Computed residue swaps in a 71-residue minibinder against a clostridial GNAT-family N-acetyltransferase

Target, GNAT family N-acetyltransferase from Clostridia (possibly one domain of the full protein): MKTKYEFRDILPEELDQVIQIEQICFPPNEACSAKSMRERVANAPETFMVAVDKETGKVAGFLNGVATDEAVFRDEFFTDSTLHNPEGKNVMLLGLDVLPEYRHQGLAREIMTQYVEREQKRGRECLYLTCLDNKVEMYKKMDYTDNGISGSAWGGEEWHDMSRKIR
Starting minibinder, 71 residues: MSLEELARRAYAAYAAKGLDAPVTFRREGNTIYMSVGDVEATYDLDDPEDREHFRQYAESLGMDFEELIAQ

The predicted pose of the binder on its target:
């Protein structure tokens, strides 16, 4: 139920929160740098959805990405937000973050549901992401397909390419 | 090694990436309290997901996870 959270595009004043949340949600080798996060918020705010706790007014989680006509995830999407094309057919998802104390309530699934519904209305064809092996089953439950080992070497880790057709 | 050492390593890693925010860790029982800047979070070491996340976090900074939580 959406009455606990507001789902919307990030506001510029929320930048520090999402930078800090990213460092909590991902180990330092995986977490997006402050510089890259700043550039994403500046260049691609319309594909950066936050979940805001209505009681506290603070960001509880977020899902961000960049739109593109490309259909293969690559690591440059993490670091070069100028690749964002608002009219792109697809969205390359870069991070789904939920603060630990907000977990176990279905918030990650709800953020994804809200994000998918919005991008469907925008006419997007597919969502793409990469994830570690231990998250593959979670994304399958969100209707993603496991396309096998990604070419991504982000953070020195082995990633799975995941996709979800939403049109 | 200690949670203070973990915090020092995390701060250094964040500073190298352009983030100047305080980092703290504190443990009460099986709960780890973490803060980065003004954002606070908790890890429940009895929850497999939280435990695995904290393990990956600590080991990415060169800490020995089992030694760290043995205290």
């Amino acid at each position: 139920m959406k009455t606990k959270y507001e789902f919307r595009d990030i506001l510029p004043e929320e930048l520090d929160q999402v930078i800090q949340i990213e460092q909590i949600c991902f180990p330092p080798n995986e977490a997006c740098s402050a510089k890259s996060m700043r550039e994403r918020v500046a260049n691609a705010p319309e594909t950066f959805m936050v979940a805001v706790d209505k009681e506290t007014g603070k960001v509880a989680g977020f899902l961000n990405g960049v739109a593109t006509d490309e259909a293969v995830f690559r690591d440059e999407f993490f670091t070069d937000s100028t690749l964002h094309n608002p009219e792109g057919k697809n969205v390359m998802l870069l991070g789904l973050d939920v603060l630990p104390e907000y977990r176990h309530q279905g918030l990650a699934r709800e953020i994804m549901t809200q994000y998918v519904e919005r991008e469907q209305k925008r006419g997007r064809e597919c969502l793409y992401l990469t994830c570690l092996d231990n998250k593959v089953e979670m994304y399958k439950k969100m209707d993603y397909t496991d396309n096998g080992i990604s070419g991504s070497a982000w953070g020195g880790e082995e990633w799975h390419d995941m996709s979800r057709k939403i049109r | 090694m200690s949670l203070e050492e973990l915090a020092r390593r995390a701060y250094a890693a964040y500073a190298a990436k352009g983030l100047d925010a305080p980092v703290t860790f504190r443990r009460e029982g099986n709960t780890i309290y973490m803060s980065v800047g003004d954002v606070e979070a908790t890890y429940d070491l009895d929850d497999p997901e939280d435990r695995e996340h904290f393990r990956q976090y600590a080991e990415s900074l060169g800490m020995d996870f089992e030694e760290l939580i043995a205290q």

Enzymes of this family transfer an acetyl group from acetyl-CoA to their substrates. Every structure, contact and binding outcome described here was calculated, and none was measured in the laboratory.

The site on the target combined helical and loop segments. One helical stretch ran through Gln17, Ile19, Gln20, Ile21, Gln23, Ile24 and Cys25, and led into a loop holding Phe26, Pro27, Pro28, Asn29, Ala31 and Ser33. Beside these lay Leu99, Pro100, Glu101, Arg103 and His104, with Lys135 on a further helix. The surface was therefore mixed: greasy around Ile24 and the prolines, basic around Arg103 and Lys135.

In the starting model, the binder covered this site with two helices and a strand region. Tyr14 and Lys17 on its first helix met the target's Gln23 and the Pro28 to Ser33 loop. Val36, Val39, Ala41 and Tyr43, on its strands, lay over Gln20, Ile24 and Pro100. On its second helix, Glu49 paired with Lys135, Asp50 paired with Arg103, His53 bonded to the backbone of Ile24 and Cys25, and Tyr57 and Leu61 rested on Pro28. Each step below swapped one or two residues in the working design, meaning the best-ranked design up to that point.

The first step was a single swap on the second helix, Glu49 to Gly. With it in place, the binder was predicted to bind just like the working design, which stayed unchanged. Glu49 had formed a salt bridge with the target's Lys135, and Gly49, having no side chain, made no lasting contact. This one charge pair probably contributed little in the starting model.

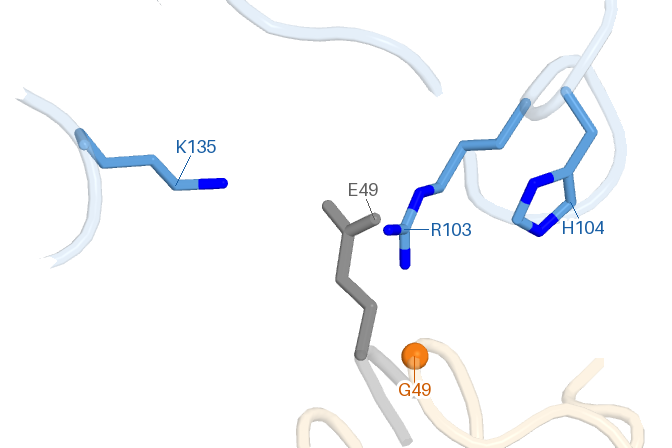
Close-up of the binder's Glu49 to Gly swap, with the old side chain in gray, the new one in orange and the target's Arg103, His104 and Lys135 in blue. Dashes in these pictures mark polar contacts in a single prediction; the text follows the consensus of the predictions, so the two can differ.

The next step paired Tyr14 to Phe, on the first helix, with Asp38 to Thr, in a loop. The model said that the two together strengthened the interface with the target, and both were carried into the working design. Tyr14 had bonded to the backbone of the target's Gln23 and packed against that residue; Phe14 kept only the packing. Thr38 kept the backbone hydrogen bond that Asp38 had made to the target's Gln20 and added one from its side chain. Elsewhere, the binder's Tyr57 gained a bond to the Gln23 backbone and contact with Ile24, Ala13 reached Pro28, and Tyr43 lost Pro100. The extra bond at position 38 may have helped, but the pair was not separated.

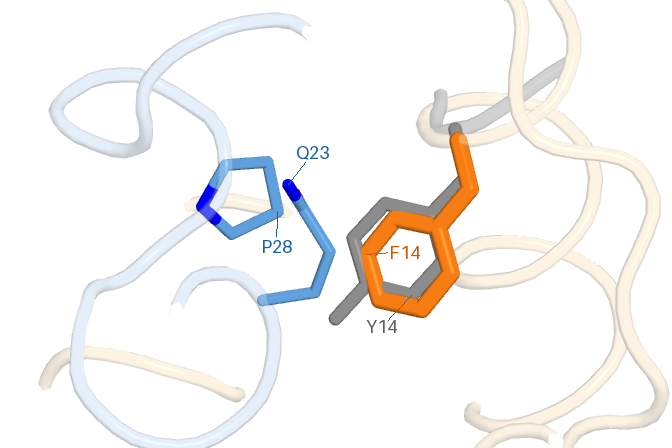
Close-up of the binder's Tyr14 to Phe swap beside the target's Gln23 and Pro28.

Val36 to Asp, on a strand, and His53 to Leu, on the second helix, were then made together. The predicted outcome was a large loss of binding to the target, and neither was kept. Val36 had packed on the target's Gln20 and Ile24, while His53 had touched Cys25 and hydrogen-bonded to its backbone and to Arg103. The variant gave no dependable pose, so its new contacts cannot be described. A charged Asp facing Ile24 and a Leu unable to hydrogen-bond are both plausible causes, and their shares are unknown.

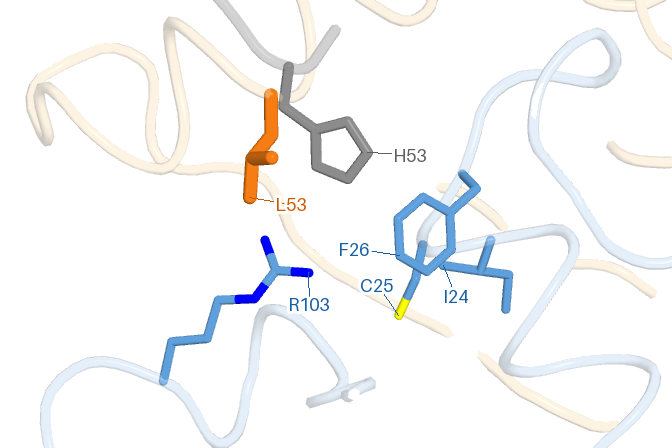
Close-up of the binder's His53 to Leu swap beside the target's Ile24, Cys25, Phe26 and Arg103.

A single strand swap followed, Tyr43 to Leu. With it made, recognition of the target was predicted to improve by a large margin, and Leu43 joined the working design. Tyr43 had hydrogen-bonded to the backbone of the target's Ile24; Leu43 gave that up and packed on Pro100 instead. The binder's Phe14 also gained Pro28, Val36 gained Gln23 and Asp47 gained His104, although His53 lost its bond to the Cys25 backbone. Leu is wholly nonpolar, which probably suits a proline surface.

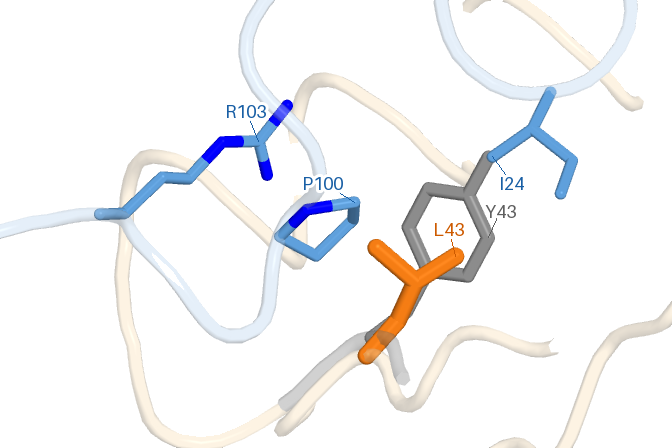
Close-up of the binder's Tyr43 to Leu swap beside the target's Ile24, Pro100 and Arg103.

Thr42 to Asn, on the same strand, was next combined with Glu49 to Ala. The variant showed reduced predicted binding to the target, and the working design stood. Thr42 had bonded to the target's Glu101 through both its backbone and its side chain, whereas Asn42 only grazed Pro100 and Glu101. Glu49, which by now packed on and paired with Arg103, became an Ala with no steady contact. Polar links were lost at both positions, so the drop cannot be assigned to either swap.

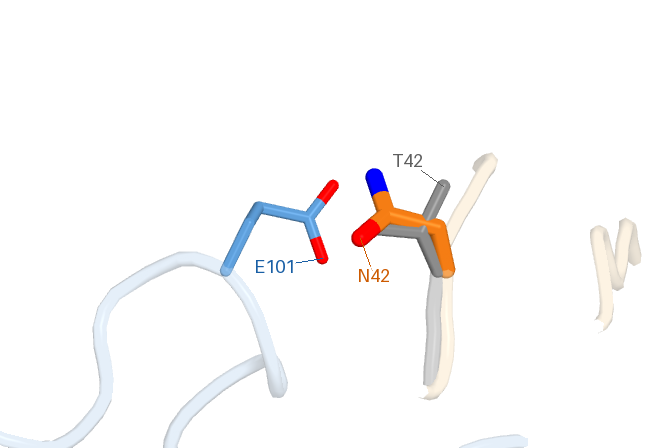
Close-up of the binder's Thr42 to Asn swap beside the target's Glu101.

The following step changed two neighbors on the second helix, Gln56 to Met and Tyr57 to His. With both made, the binder was predicted to bind the target equally well, and the working design was not altered. Met56 packed on the target's Pro27, where Gln56 had made only slight contact. Tyr57 had bonded to the Gln23 backbone and packed on Gln23, Phe26, Pro27 and Pro28; His57 bonded to the backbone of Ile24 and Phe26 but no longer touched Gln23 or Pro28. Ser60 gained bonds to Asn29, while Ala13, Asp47 and His53 each lost a packing contact. These gains and losses seem to have roughly balanced.

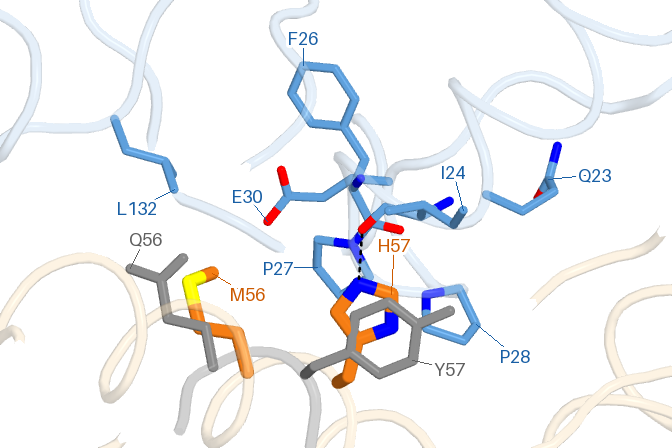
Close-up of the binder's Gln56 to Met and Tyr57 to His swaps beside target residues including Gln23, Ile24, Phe26, Pro27 and Pro28.

Thr38 to Ser, in the loop, and Ser60 to Ala, on the second helix, came next. With the pair swapped in, the binder was again predicted to match the working design, which did not change. Ser38 kept both of Thr38's hydrogen bonds to the target's Gln20, and Ala60 packed on Pro27 as Ser60 had. Both are small changes, and the hydroxyl at position 38 was retained, which fits the level result.

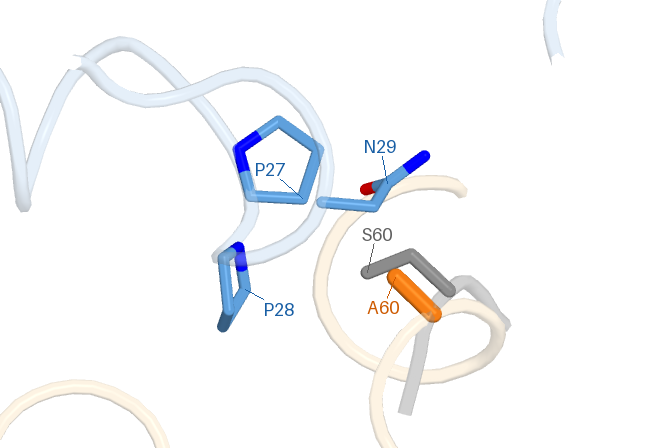
Close-up of the binder's Ser60 to Ala swap beside the target's Pro27, Pro28 and Asn29.

Val36 to Tyr was then tried alone. The model said that it weakened the interface with the target, so Val36 stayed. Val36 and Tyr36 packed on the same three target residues, Gln20, Gln23 and Ile24, so the contacts do not explain the loss. The larger, more polar ring may simply fit less comfortably there.

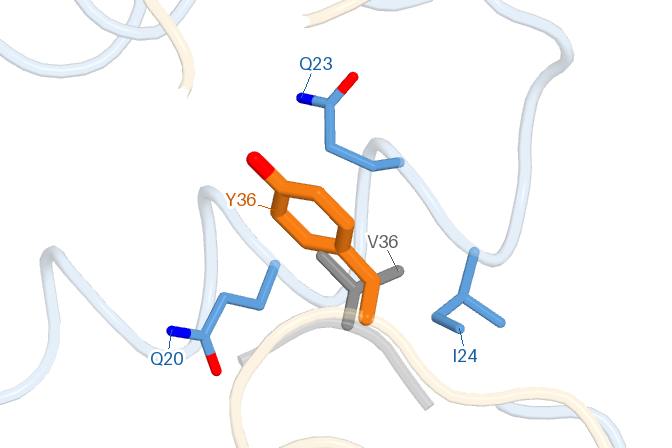
Close-up of the binder's Val36 to Tyr swap beside the target's Gln20, Gln23 and Ile24.

Ala41 to Trp, on a strand, was paired with Asp50 to Phe, on the second helix. The predicted outcome was a large loss of binding to the target, and both were dropped. Ala41 had packed on the target's Ile24 and Pro100, and Asp50 had formed a salt bridge with Arg103. No reliable pose emerged for the variant. Trp is far bulkier than Ala, and Phe cannot pair with a basic residue; either change could have been responsible.

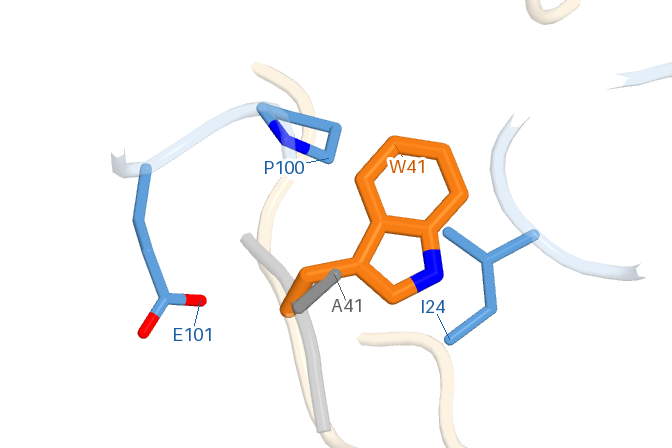
Close-up of the binder's Ala41 to Trp swap beside the target's Ile24, Pro100 and Glu101.

Two acids on the second helix were changed next, Glu49 to Ala and Asp50 to Glu. With both made, recognition of the target was predicted to deteriorate, and the working design was retained. Ala49 lost the packing and salt bridge that Glu49 had made with the target's Arg103. Glu50 kept the negative charge of Asp50 but not its bridge to Arg103, and only brushed Pro100 and His104. Arg103 was thus left without either acidic partner, a likely but unseparated cause.

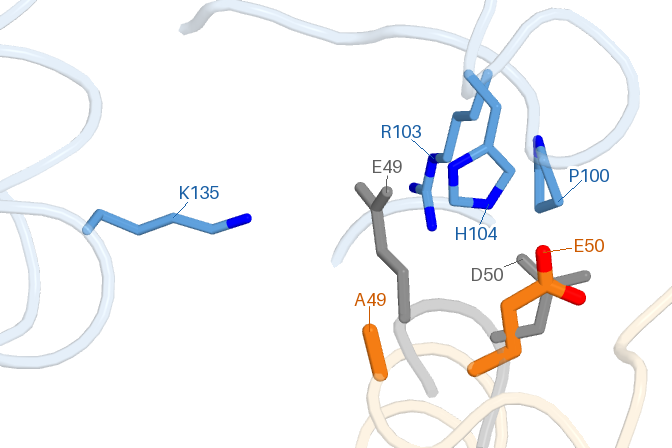
Close-up of the binder's Glu49 to Ala and Asp50 to Glu swaps beside the target's Pro100, Arg103, His104 and Lys135.

Ala41 to Ser and His53 to Phe formed the next pair. The variant showed reduced predicted binding to the target, and neither swap was adopted. Ser41 gained hydrogen bonds to the target's Glu101, including its backbone, and touched Leu99 and Pro100, but it lost Ile24. Phe53 still packed on Cys25 but lost His53's bonds to Arg103 and the Ile24 backbone. The salt bridges from Glu49 and Asp50 to Arg103 disappeared as well. Phe cannot replace the hydrogen bonds of His, which may have outweighed the new ones at position 41.

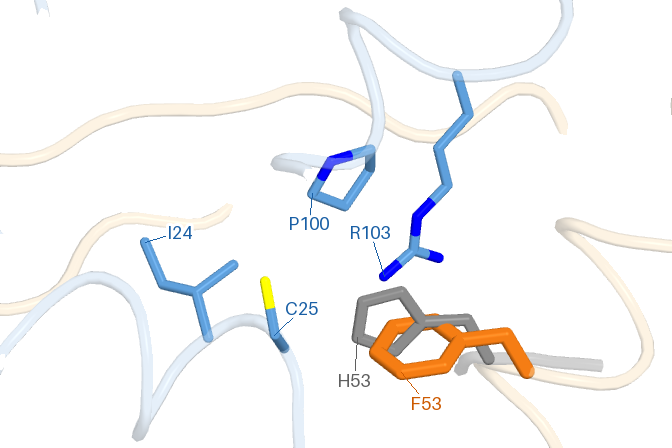
Close-up of the binder's His53 to Phe swap beside the target's Ile24, Cys25, Pro100 and Arg103.

Glu40 to Gln, on a strand, was then joined with Glu49 to Lys. With both made, the binder was predicted to bind the target worse, and the working design was kept. Position 40 made the same slight contact with the target's Ile24 and Glu101 before and after. Glu49 had packed on and bridged to Arg103, whereas Lys49 only grazed His104. Placing a positive charge near the target's Arg103 and Lys135 was probably unfavorable, though no variant tested it alone.

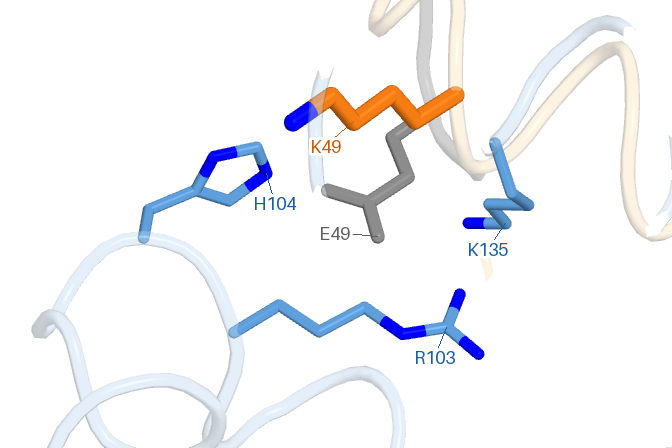
Close-up of the binder's Glu49 to Lys swap beside the target's Arg103, His104 and Lys135.

Asp50 to Tyr was made by itself. With Tyr50 in place, the binder was predicted to be weaker than the working design, so Asp50 remained. Tyr50 packed on the target's Pro100, Arg103 and His104 and bonded to the Pro100 backbone, but Asp50's salt bridge with Arg103 was gone. Packing by the binder's Asp47, Glu49 and His53 also fell away. The added contact apparently did not make up for the lost negative charge.

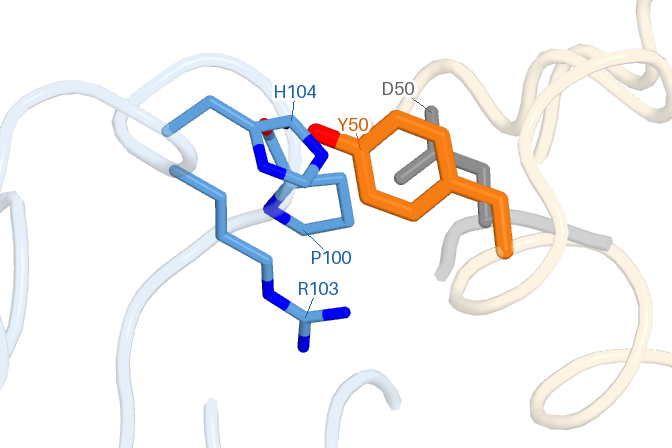
Close-up of the binder's Asp50 to Tyr swap beside the target's Pro100, Arg103 and His104.

Gly18 to Leu, in the loop after the first helix, and Val36 to Thr were swapped together. The model said that they greatly weakened the interface with the target, and neither was kept. Gly18 had made slight contact with the target's Ala34, and Val36 had packed on Gln20, Gln23 and Ile24. The variant's pose could not be trusted, so its contacts give no explanation. Thr is more polar than Val and Leu much larger than Gly, and either could have been at fault.

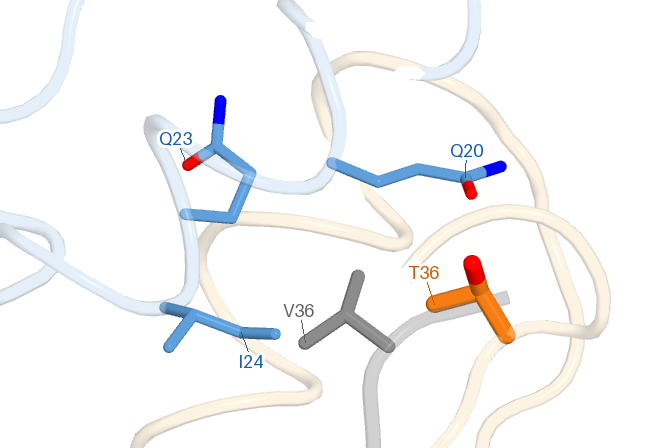
Close-up of the binder's Val36 to Thr swap, with the variant laid onto the earlier design's pose, beside the target's Gln20, Gln23 and Ile24.

Asp50 to Glu returned in the next step, this time with Ser60 to Arg. The predicted outcome was a loss of binding to the target, and the working design was unchanged. Glu50 hydrogen-bonded to the target's His104 instead of pairing with Arg103, and Glu49 lost its own bridge to Arg103. Arg60 packed on Pro27 and Asn29 and formed a new salt bridge with the target's Glu157. That new pair evidently did not offset the other changes, among which the loss of charge pairing at Arg103 is a reasonable suspect.

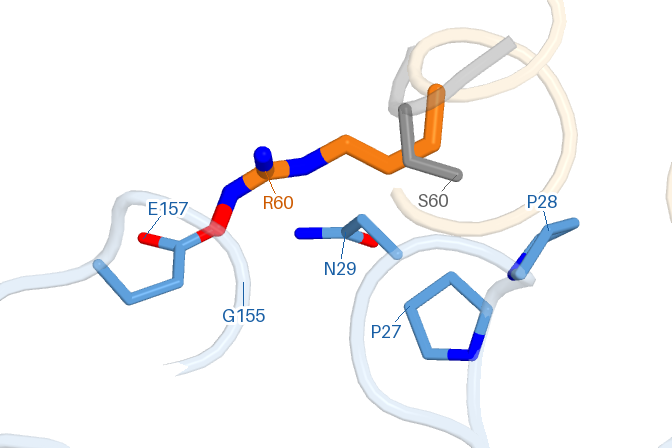
Close-up of the binder's Ser60 to Arg swap beside target residues including Pro27, Asn29 and Glu157.

Asp50 to Trp was then tested alone. With it made, recognition of the target was predicted to deteriorate sharply, and Asp50 was retained. The salt bridge to the target's Arg103 was the contact at stake, and no dependable pose was obtained for Trp50. A large, uncharged ring system cannot replace an acid beside Arg103, which probably accounts for at least part of the loss.

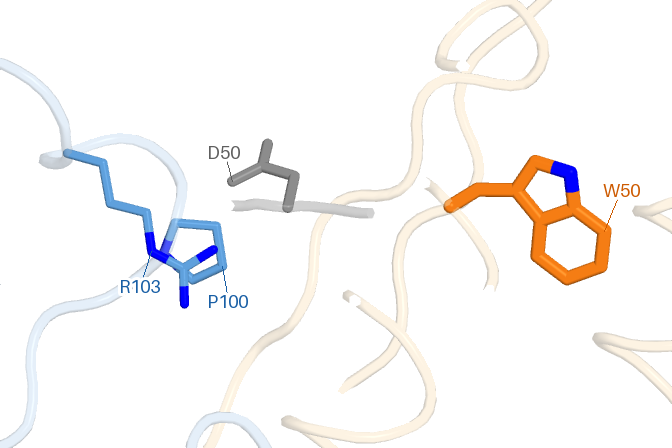
Close-up of the binder's Asp50 to Trp swap, with the variant laid onto the earlier design's pose, beside the target's Pro100 and Arg103.

Ala13 to Leu and Lys17 to Arg, both on the first helix, were introduced together. The variant showed improved predicted binding to the target, and both entered the working design. Leu13 packed on the target's Pro28, as Ala13 had. Arg17 kept the bond to the Pro28 backbone and the packing on Ser33, but lost Lys17's bonds to Ala31 and Ala34. Nearby, Gly18 gained a backbone bond to Arg38, Leu19 exchanged Gln23 for Ile19, and Gln56 reached Pro27; Asp47 and His53 each lost a packing contact. Leu's larger nonpolar surface against Pro28 may have helped, but Arg17 could equally have contributed.

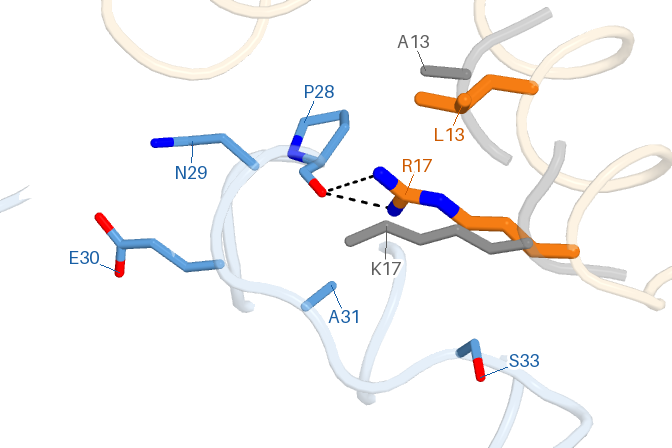
Close-up of the binder's Ala13 to Leu and Lys17 to Arg swaps beside target residues including Pro28, Ala31 and Ser33.

Arg17 to Tyr, on the first helix, was combined with Leu61 to Phe, near the end of the second. With both made, the binder was predicted to bind the target worse, and neither was carried forward. Tyr17 lost the bond to the target's Pro28 backbone and only skimmed Ser33, Ala34 and Lys35. Phe61 still packed on Pro28, but the binder's Tyr57 lost both Pro27 and Pro28. The missing hydrogen bond at position 17 is a plausible cause, although Phe61 was not tested separately.

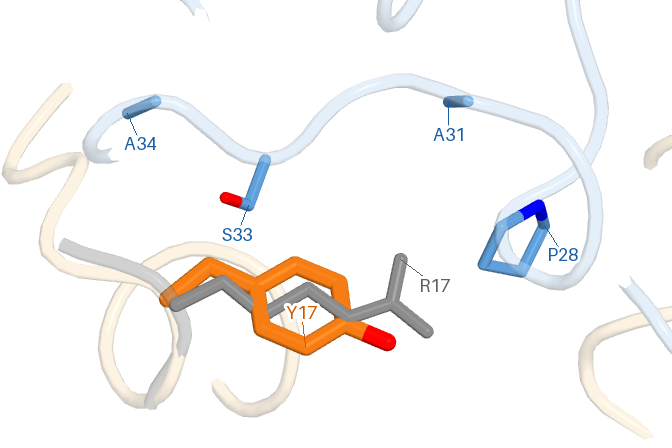
Close-up of the binder's Arg17 to Tyr swap beside the target's Pro28, Ala31, Ser33 and Ala34.

The best design overall was therefore the one carrying Leu13, Phe14, Arg17, Thr38 and Leu43, predicted to bind far better than the starting minibinder.

Final design: MSLEELARRAYALFAARGLDAPVTFRREGNTIYMSVGTVEATLDLDDPEDREHFRQYAESLGMDFEELIAQ

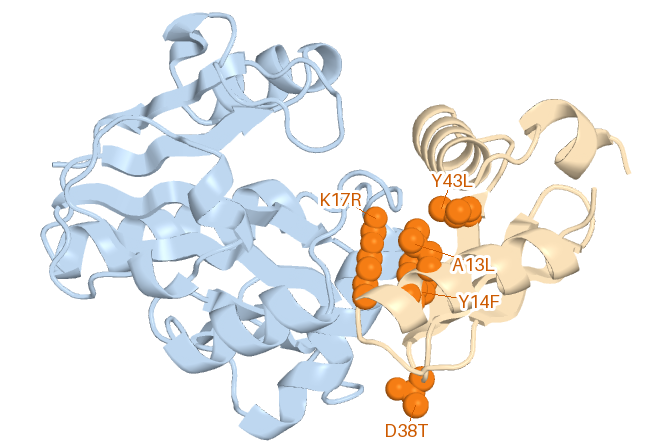
The whole final complex, with the target in pale blue, the binder in pale orange and the side chains that differ from the start as orange spheres.

Taken together, the predictions favored a binder that matched each part of this mixed surface in kind. Over the target's Pro100, they favored a nonpolar side chain at position 43, where Leu alone gave a large gain over Tyr. Over Gln20, Gln23 and Ile24, they favored Val at position 36: Tyr was worse by itself, and Asp and Thr each appeared in a pair that fared far worse. Small Ala41 was also retained beside Ile24 and Pro100, since the pairs containing Trp or Ser there both lost ground.

Around Arg103, the clearest preference was for Asp at position 50. Tyr and Trp were each worse alone, and Glu, despite its matching charge, was worse in both of its pairs. The case for an acid at position 49 was less certain: Gly was neutral in the starting design, while the later losses with Ala and Lys came only in pairs. His53 could hydrogen-bond to both Arg103 and the Ile24 backbone, and the pairs replacing it with Leu or Phe fared worse, again without isolating it.

Along the Pro27 to Ser33 loop, the predictions favored nonpolar Leu13 and Phe14 with a basic residue at position 17, though these swaps were judged only in pairs. A hydroxyl at position 38 suited Gln20, with Thr and Ser about equal, and Thr42 was worth keeping for its bonds to Glu101. Positions 56, 57 and 60 appeared more tolerant, as Met56 with His57, and Ala60 with Ser38, changed little. The main things to avoid were large aromatic residues in place of Asp50, a positive charge facing Arg103 and Lys135, and polar or oversized replacements for Val36.